The starting design is a 66-residue minibinder against an N-acetyltransferase domain-containing protein from Gammaproteobacteria.

Starting design: GWRAFTIEYPLRGRQNTYEVEVPASASDREADEVVLKVLEELYEAVGGRNPTLARKIREVRRRLAQ

Target: MIFRLFFTQRRAGMETKRLKLIPACLERAEEAHQAVLRSQKTLEVYLPWVPHVLTLEAMIEGTEKAIANFDNFEEELRYFIIEKESDRLIGAVGLMIKDQEVSSFEIGYWQDDSAVGNGYISEAVLELERYAFEDLGARRIAITADSTNLKSRAVAKRCGYDFEGELRHDRVSTSGELSNTVVYAKIRH

Predicted starting complex, target first:
Amino acid sequence: MIFRLFFTQRRAGMETKRLKLIPACLERAEEAHQAVLRSQKTLEVYLPWVPHVLTLEAMIEGTEKAIANFDNFEEELRYFIIEKESDRLIGAVGLMIKDQEVSSFEIGYWQDDSAVGNGYISEAVLELERYAFEDLGARRIAITADSTNLKSRAVAKRCGYDFEGELRHDRVSTSGELSNTVVYAKIRH
Amino acid sequence: GWRAFTIEYPLRGRQNTYEVEVPASASDREADEVVLKVLEELYEAVGGRNPTLARKIREVRRRLAQ
């Protein structure tokens, strides 16, 4: 039988009850920059990249890199978190590509200080997790953090991730001191 | 004319869409056979590992086994 095929593709975003997770884009980069500036003192405690994106130019360059990574499926798929009712950018969540043979990923995130306390990060993490397991075929998803980063650990616990261990002297904190990494993970058989 | 069927699946952070068109004269079974052939070739092309494609293949195979 003769048949015809037509092919198209687009970058995949996601939605939850309250949020849109949109692939990082230049159209929202200035808004992301402002959210980081407002939250700089909080974010830079554990996020060493924060001091390097304090100018709009640096943020745009970082966003261009995120777009290229997304297009090439390398390093990270980064999504901006948009609150639907207000259409505000409230943070970002990323799916870091750790090992393509295992199909192993790690989730990282940051949030605007003004959005804290609403459960938005947990909501975003659970949707990105669903997407990774159900649509990307992930077999392992991890969340790692500095052992003293209680907020990040709480997100992993609330999302139902299993504690796997603490790696001693596994990182240099943003203060320059040696610190430990805690590992939480979920797996899919 | 033509009958159109859509295969959508995620791959590497993108949503891929194939529109499969068969002759309007094709029976439901003939259309399913073409769709299955396309699904199996896509599944192999992505390395035999895509949950969405696997689910679609199982569903079409179930219909054809009846």

All structures here are computed predictions, and every outcome comes from evaluating their interfaces rather than from measurement.

The binder's second strand pairs with the target's N-terminal strand, with backbone hydrogen bonds from binder Gln15, Thr17, Glu19 and Glu21 to target Arg10, Thr8, Phe6 and Arg4, respectively. The binder's first helix lies against target Met1, Phe3 and Leu5, while the loop between its strands reaches target Phe73. This design is the first parent sequence, and a parent is replaced only when a variant improves on it.

## Variant 1: Asn16Tyr

Binder Asn16, on the second strand, touches target Phe7 and hydrogen-bonds to Gln9. What does Asn16Tyr do?

Result: Predicted affinity is lower. The variant has no reliable placement on the target, so crowding by the larger ring is only a possible cause.

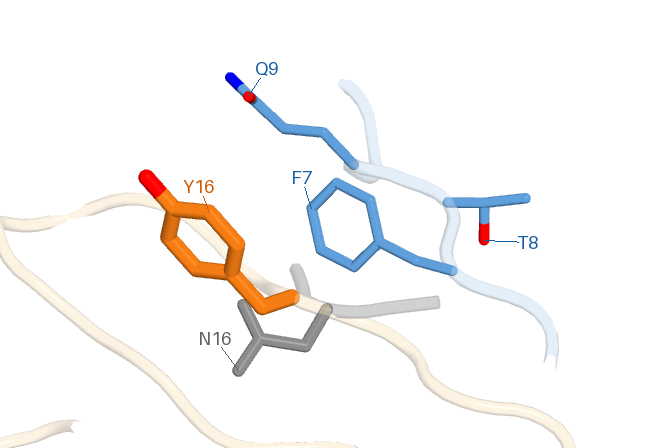
Asn16Tyr, with the old side chain gray, the new one orange, and target Phe7, Thr8 and Gln9 blue. Here and below, any dashes link polar atoms that lie close in one sampled model; the text goes by what most predictions agree on, which may be fewer bonds.

## Variant 2: Trp2Phe and Arg49Thr

The binder's first-strand Trp2 rests on target Arg4, and its loop residue Arg49 lies near the similarly charged target Arg139. How do Trp2Phe and Arg49Thr fare together?

Result: The pair is expected to hurt. No dependable bound structure emerges to explain why, and neither mutation can be blamed alone.

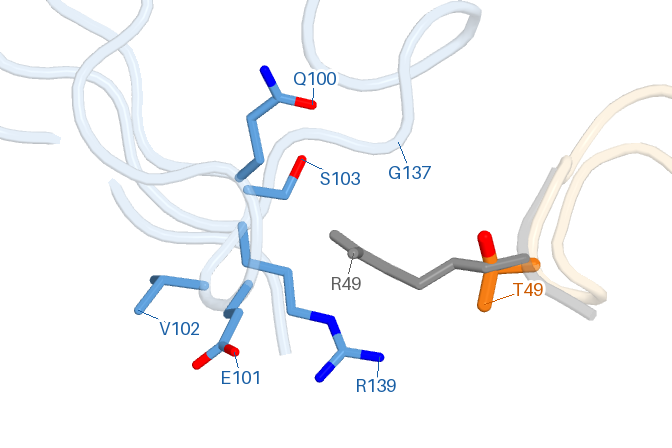
Arg49Thr, overlaid on the parent's pose, near target Gln100, Gly137 and Arg139.

## Variant 3: Gln15Glu

Binder Gln15 pairs with the backbone of target Arg10 and also lies against that residue. What follows from Gln15Glu?

Result: The mutation is predicted to improve binding and joins the parent sequence. Glu15 makes the same contacts, so they do not explain the gain. A negative charge near arginine may contribute, but no salt bridge appears.

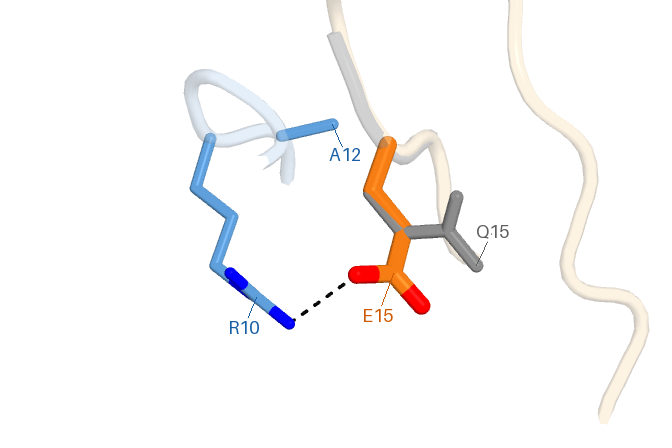
Gln15Glu beside target Arg10 and Ala12.

## Variant 4: Arg12Tyr and Ala26Asn

In the binder's loops, Arg12 touches target Phe73 and hydrogen-bonds to Gln100 and the Asn72 backbone, while Ala26 meets target Met1. What happens with Arg12Tyr and Ala26Asn?

Result: Predicted affinity is far lower, and the binder's position becomes uncertain. Tyrosine may be unable to reproduce arginine's hydrogen bonds, although Asn26 could also be responsible.

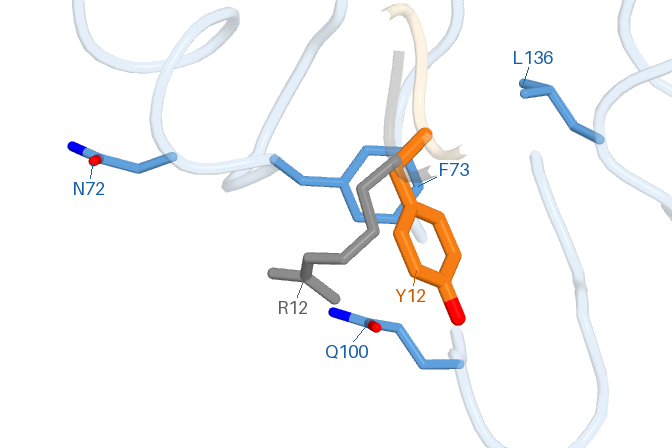
Arg12Tyr among target Asn72, Phe73, Gln100 and Leu136.

## Variant 5: Glu19Tyr and Pro23Phe

Along the binder's second strand, Glu19 pairs with and rests against target Phe6, and Pro23 contacts target Met1. What is the effect of two aromatic rings, Glu19Tyr and Pro23Phe?

Result: This is expected to be a much weaker binder. It cannot be placed with confidence, and the effects of the two rings cannot be separated.

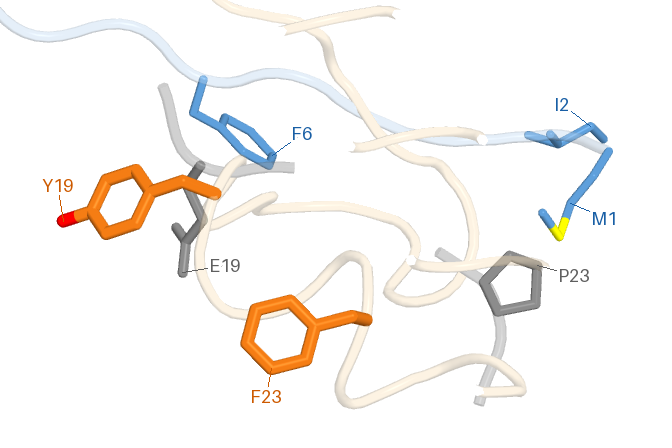
Glu19Tyr and Pro23Phe, overlaid on the parent's pose, with target Met1, Ile2 and Phe6.

## Variant 6: Arg14Met and Pro51Lys

The binder's second-strand Arg14 touches target Gln9 and Arg10 and forms a salt bridge with Asp71, but sits near the target's positive Arg11. Pro51, in the binder's second helix, touches target Gly137. How do Arg14Met and Pro51Lys compare?

Result: Predicted affinity is much higher, and both mutations are carried forward. Met14 fits against target Gln9, Arg11 and Asp71. Lys51 forms a salt bridge with target Glu134, though it lies near the target's Arg188, and binder Arg12 loses its bond to target Asn72. Replacing charge repulsion with neutral packing at position 14 is a plausible reason, but either mutation could supply the gain.

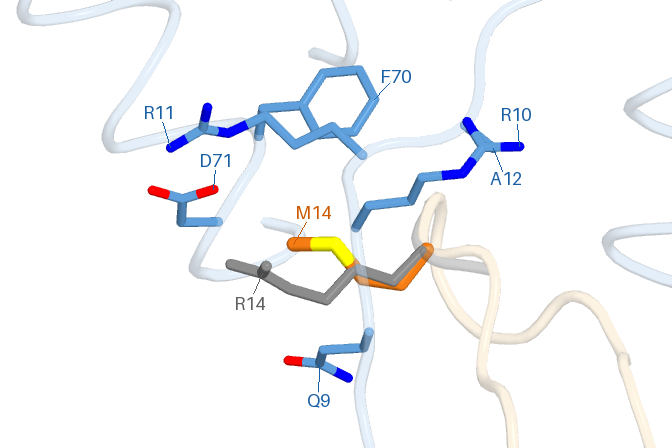
Arg14Met among target Gln9, Arg10, Arg11 and Asp71.

## Variant 7: Glu15Val

Binder Glu15 pairs with target Arg10 and touches both Arg10 and Ala12. Does removing its charge with Glu15Val matter?

Result: Predicted affinity is about the same, so Glu15 stays. Valine keeps those contacts, and binder Glu8 gains a salt bridge to target Arg10. A charge at position 15 appears dispensable, perhaps because valine suits a strand or because Glu8 compensates.

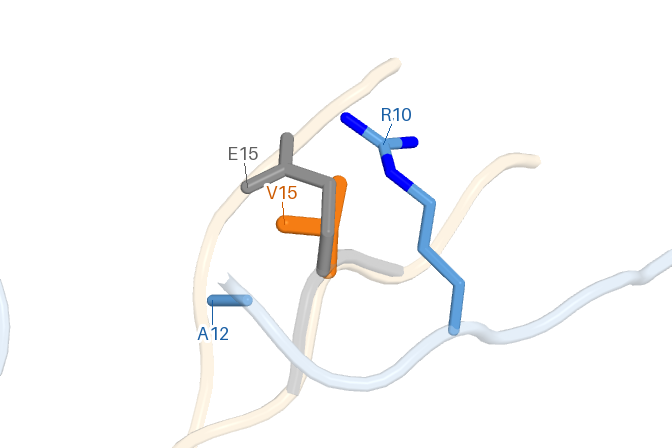
Glu15Val next to target Arg10 and Ala12.

## Variant 8: Thr17Glu

Binder Thr17, midway along the paired strand, shares a backbone hydrogen bond with target Thr8. What does Thr17Glu change?

Result: It is expected to make little difference and is not kept. The same bond remains, and because it uses backbone atoms, it probably depends little on the side chain.

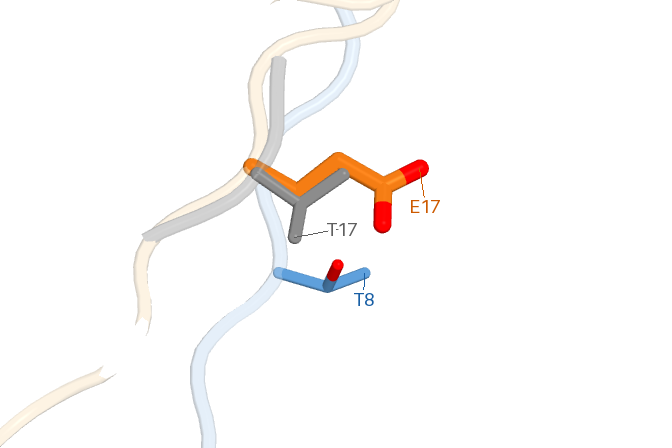
Thr17Glu opposite target Thr8.

## Variant 9: Pro10Lys and Asn16Ala

The binder's first-strand Pro10 rests on target Asp135, and its Asn16 contacts target Phe7 and Gln9. What comes of combining Pro10Lys with Asn16Ala?

Result: Together they are predicted to impair binding severely, and the model settles on no trustworthy complex. Losing proline's rigidity, shortening side chain 16, or both could account for this.

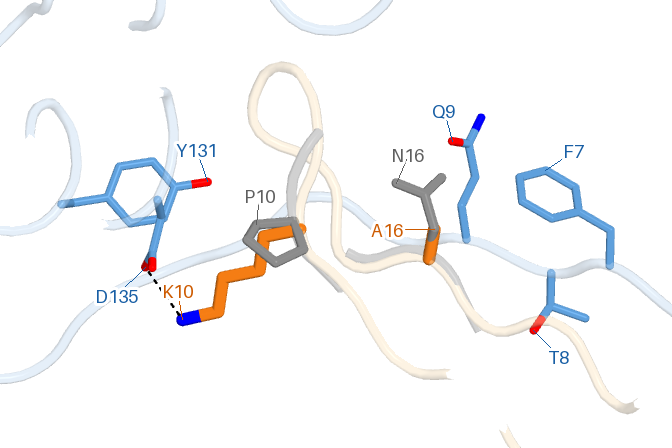
Pro10Lys and Asn16Ala with target Phe7, Gln9, Tyr131 and Asp135.

## Variant 10: Lys37Phe

Lys37, in the binder's first helix, makes no consistent contact with the target. How does Lys37Phe fare?

Result: The variant is expected to be a stronger binder and becomes the parent sequence. Phe37 reaches target Phe3, which binder Val34 and Val38 already touch. The ring probably extends this hydrophobic patch, and it gives up no existing contact.

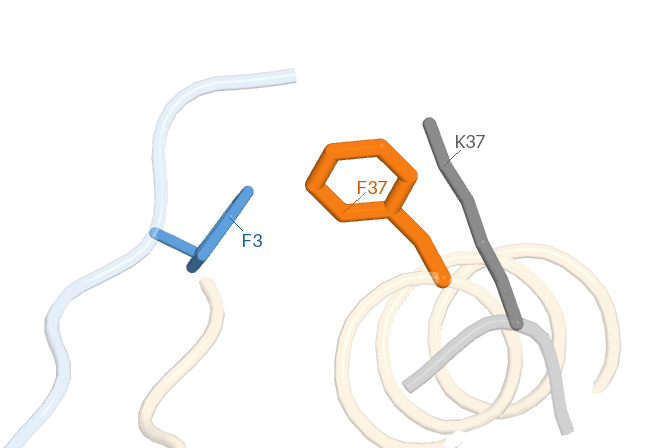
Lys37Phe with target Phe3.

## Variant 11: Gly13Val and Glu15Trp

The binder's loop residue Gly13 makes a backbone hydrogen bond to target Ala12, and its Glu15 pairs with and touches target Arg10. What do the larger side chains of Gly13Val and Glu15Trp do?

Result: Predicted affinity is far lower. Both backbone bonds survive, Val13 meets target Phe70, Phe73 and Leu77, and Trp15 adds target Ala12. Binder Glu8 and Arg12 gain bonds to target Arg10 and Tyr131, respectively, while binder Pro10 leaves target Asp135. These mostly added contacts do not explain the loss. The loop may need a shape that only glycine adopts easily, but tryptophan could also contribute.

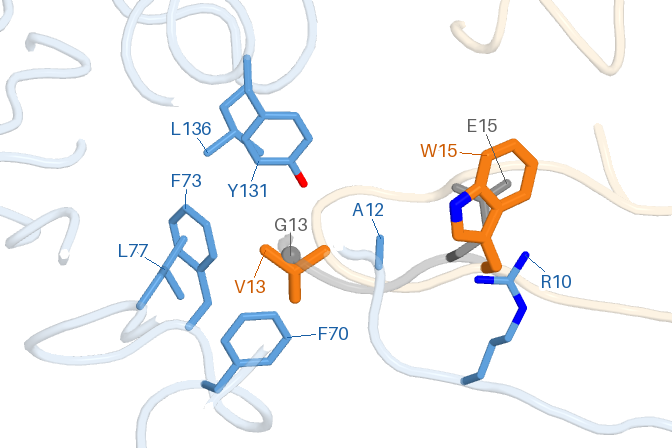
Gly13Val and Glu15Trp with target Arg10, Ala12, Phe70, Phe73 and Leu77.

## Variant 12: Met14Trp

Binder Met14 sits against target Gln9, Arg11 and Asp71. How does this site respond to Met14Trp?

Result: The mutation is expected to hurt. Trp14 keeps those partners and adds target Arg10, so lost contacts are not the explanation. Flexible methionine may simply fit more comfortably than a broad, rigid ring.

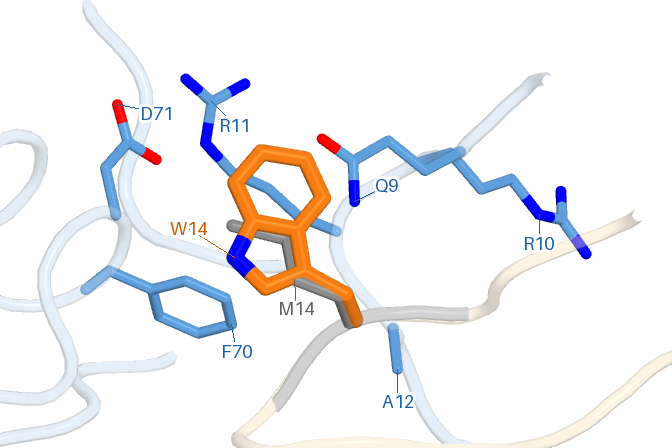
Met14Trp amid target Gln9, Arg10, Arg11 and Asp71.

## Variant 13: Pro23Ile

Pro23, toward the end of the binder's second strand, lies against target Met1. What does Pro23Ile do alone?

Result: Predicted affinity drops sharply, and no reliable binding arrangement is found. Isoleucine is also nonpolar, which suggests that proline's compact shape or backbone constraint matters. That would also fit the earlier variant containing Pro23Phe.

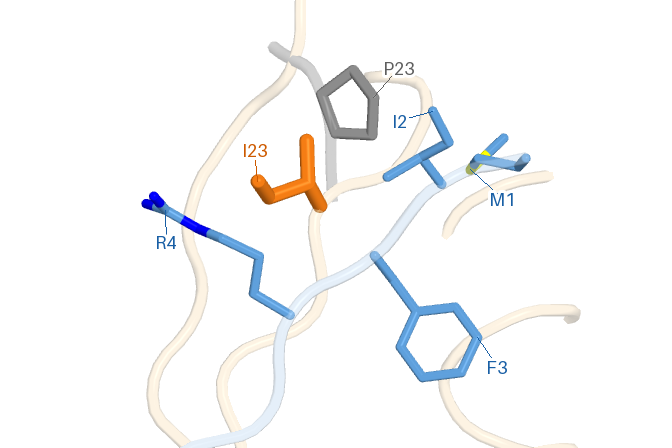
Pro23Ile, overlaid on the parent's pose, near target Met1, Ile2, Phe3 and Arg4.

## Variant 14: Thr17Ile and Val20Met

On the same binder strand, Thr17 pairs with target Thr8 and Val20 rests on target Leu5. What is the outcome of Thr17Ile with Val20Met?

Result: The combination is expected to hurt greatly. Ile17 keeps the backbone bond, but Met20 only grazes target Arg4 and Leu5, and binder Glu19 loses its packing against target Phe6. A poorer fit at position 20 seems likely, though that mutation is not tested alone.

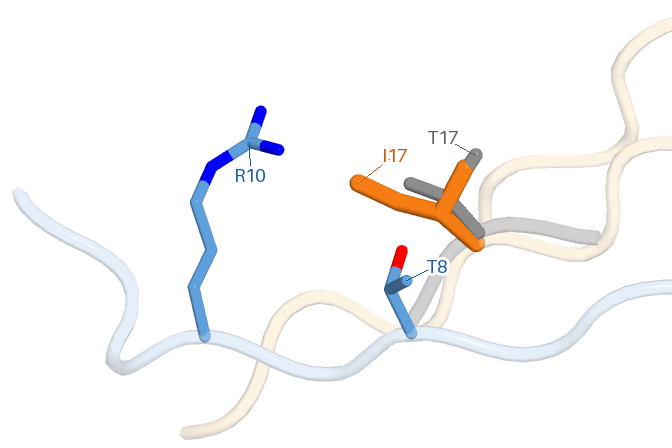
Thr17Ile beside target Thr8 and Arg10.

## Variant 15: Asn16Leu

Binder Asn16 still touches target Phe7 and hydrogen-bonds to Gln9. What if Asn16Leu makes it nonpolar?

Result: Predicted binding is essentially unchanged, and Asn16 stays. Leu16 contacts both target residues without the hydrogen bond, while binder Met14 loses touch with target Gln9. Packing by a similarly sized side chain apparently substitutes for the bond.

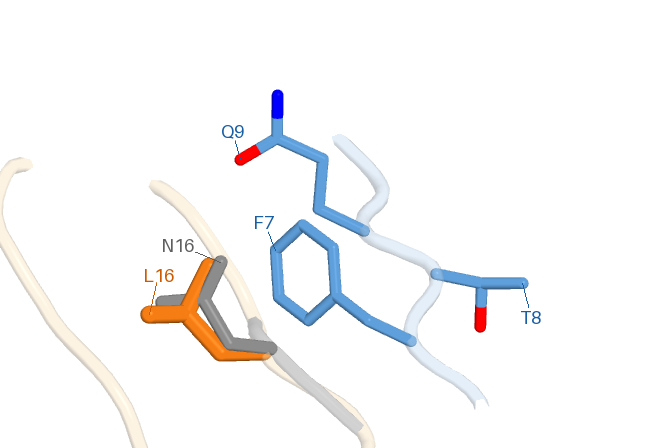
Asn16Leu facing target Phe7, Thr8 and Gln9.

## Variant 16: Glu21Asp

Binder Glu21 lies against target Arg4 and Phe6, holding Arg4 by both a backbone hydrogen bond and a salt bridge. Does shortening it with Glu21Asp matter?

Result: Predicted affinity holds roughly level, and the parent sequence is retained. Asp21 no longer packs against target Arg4 but keeps both bonds and the Phe6 contact, suggesting that either acid can serve.

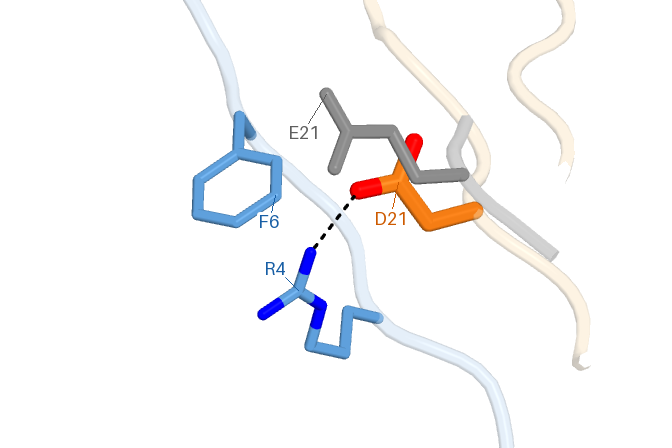
Glu21Asp alongside target Arg4 and Phe6.

## Variant 17: Asn16Tyr

The parent sequence has changed since the first variant, but binder Asn16 contacts target Phe7 and Gln9 as before. How does Asn16Tyr fare in this setting?

Result: It is predicted to impair binding greatly. Tyr16 touches both residues but lacks the hydrogen bond. Binder Met14 shifts from target Asp71 to Arg10 and Phe70, and binder Glu19 stops packing against target Phe6. Since leucine also loses the bond and is tolerated, tyrosine's bulk is the likelier cause.

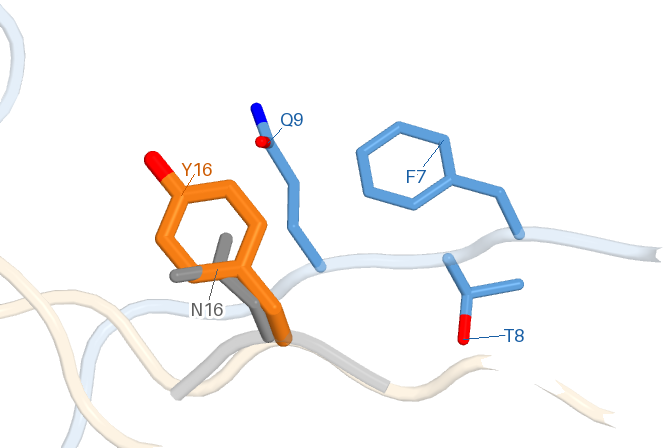
Asn16Tyr with target Phe7, Thr8 and Gln9.

## Variant 18: Glu15Gln and Glu21Lys

Binder Glu15 pairs with target Arg10, while binder Glu21 touches target Phe6 and forms a salt bridge with Arg4. What do Glu15Gln and Glu21Lys do together?

Result: The variant is expected to be a far weaker binder, and its placement is unresolved. Lys21 would plausibly repel target Arg4, but Glu15Gln also undoes an earlier gain, so both may contribute.

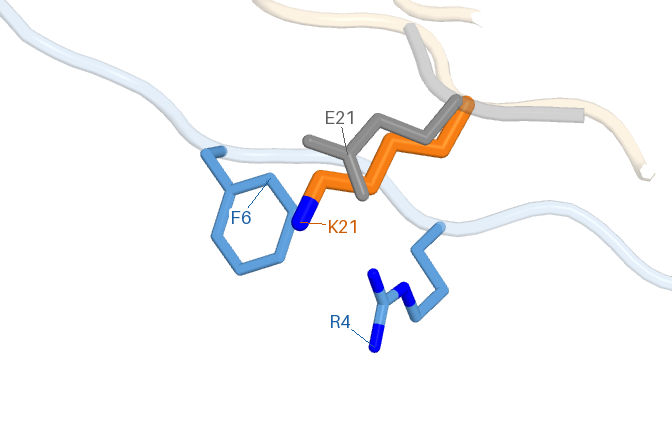
Glu21Lys, overlaid on the parent's pose, by target Arg4 and Phe6.

## What the predictions favor

The best design carries Arg14Met, Gln15Glu, Lys37Phe and Pro51Lys. Its interface is confidently modelled, and its predicted affinity is far higher than that of the start.

Final design: GWRAFTIEYPLRGMENTYEVEVPASASDREADEVVLFVLEELYEAVGGRNKTLARKIREVRRRLAQ

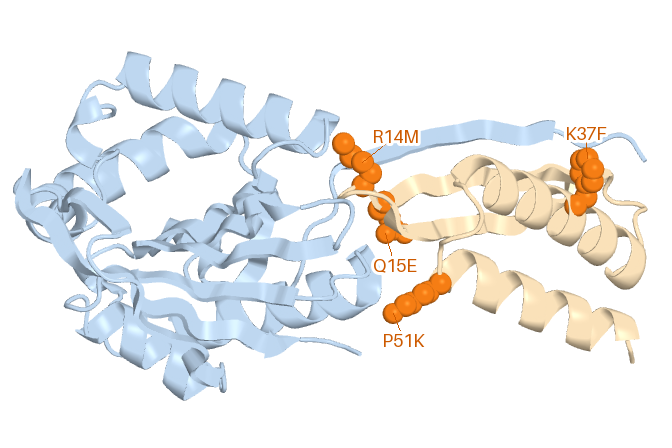
The final complex, with the target pale blue, the binder pale orange and the side chains that differ from the start as orange spheres.

The predictions favor a binder that pairs with the target's N-terminal strand through positions 15, 17, 19 and 21 and respects its positive charge. Binder position 21 suits glutamate or aspartate facing target Arg4, position 15 takes glutamate or valine, and position 17 takes threonine or glutamate. Methionine is preferred to tryptophan at 14, although its gain over arginine is seen only together with Lys51, whose salt bridge to target Glu134 is absent from the final model.

Nonpolar packing around target Met1, Phe3 and Leu5 is also favored, supplied by binder Val20, Pro23, Val34, Val38 and a phenylalanine at 37. Position 16 suits a medium side chain such as asparagine or leucine. Binder Trp2, Pro10, Arg12 and Gly13 are prudent to keep, though the evidence for them, as for Val20, comes only from paired mutations. The predictions argue against large rings at 14 and 16, replacing Pro23, and probably a positive charge at 21.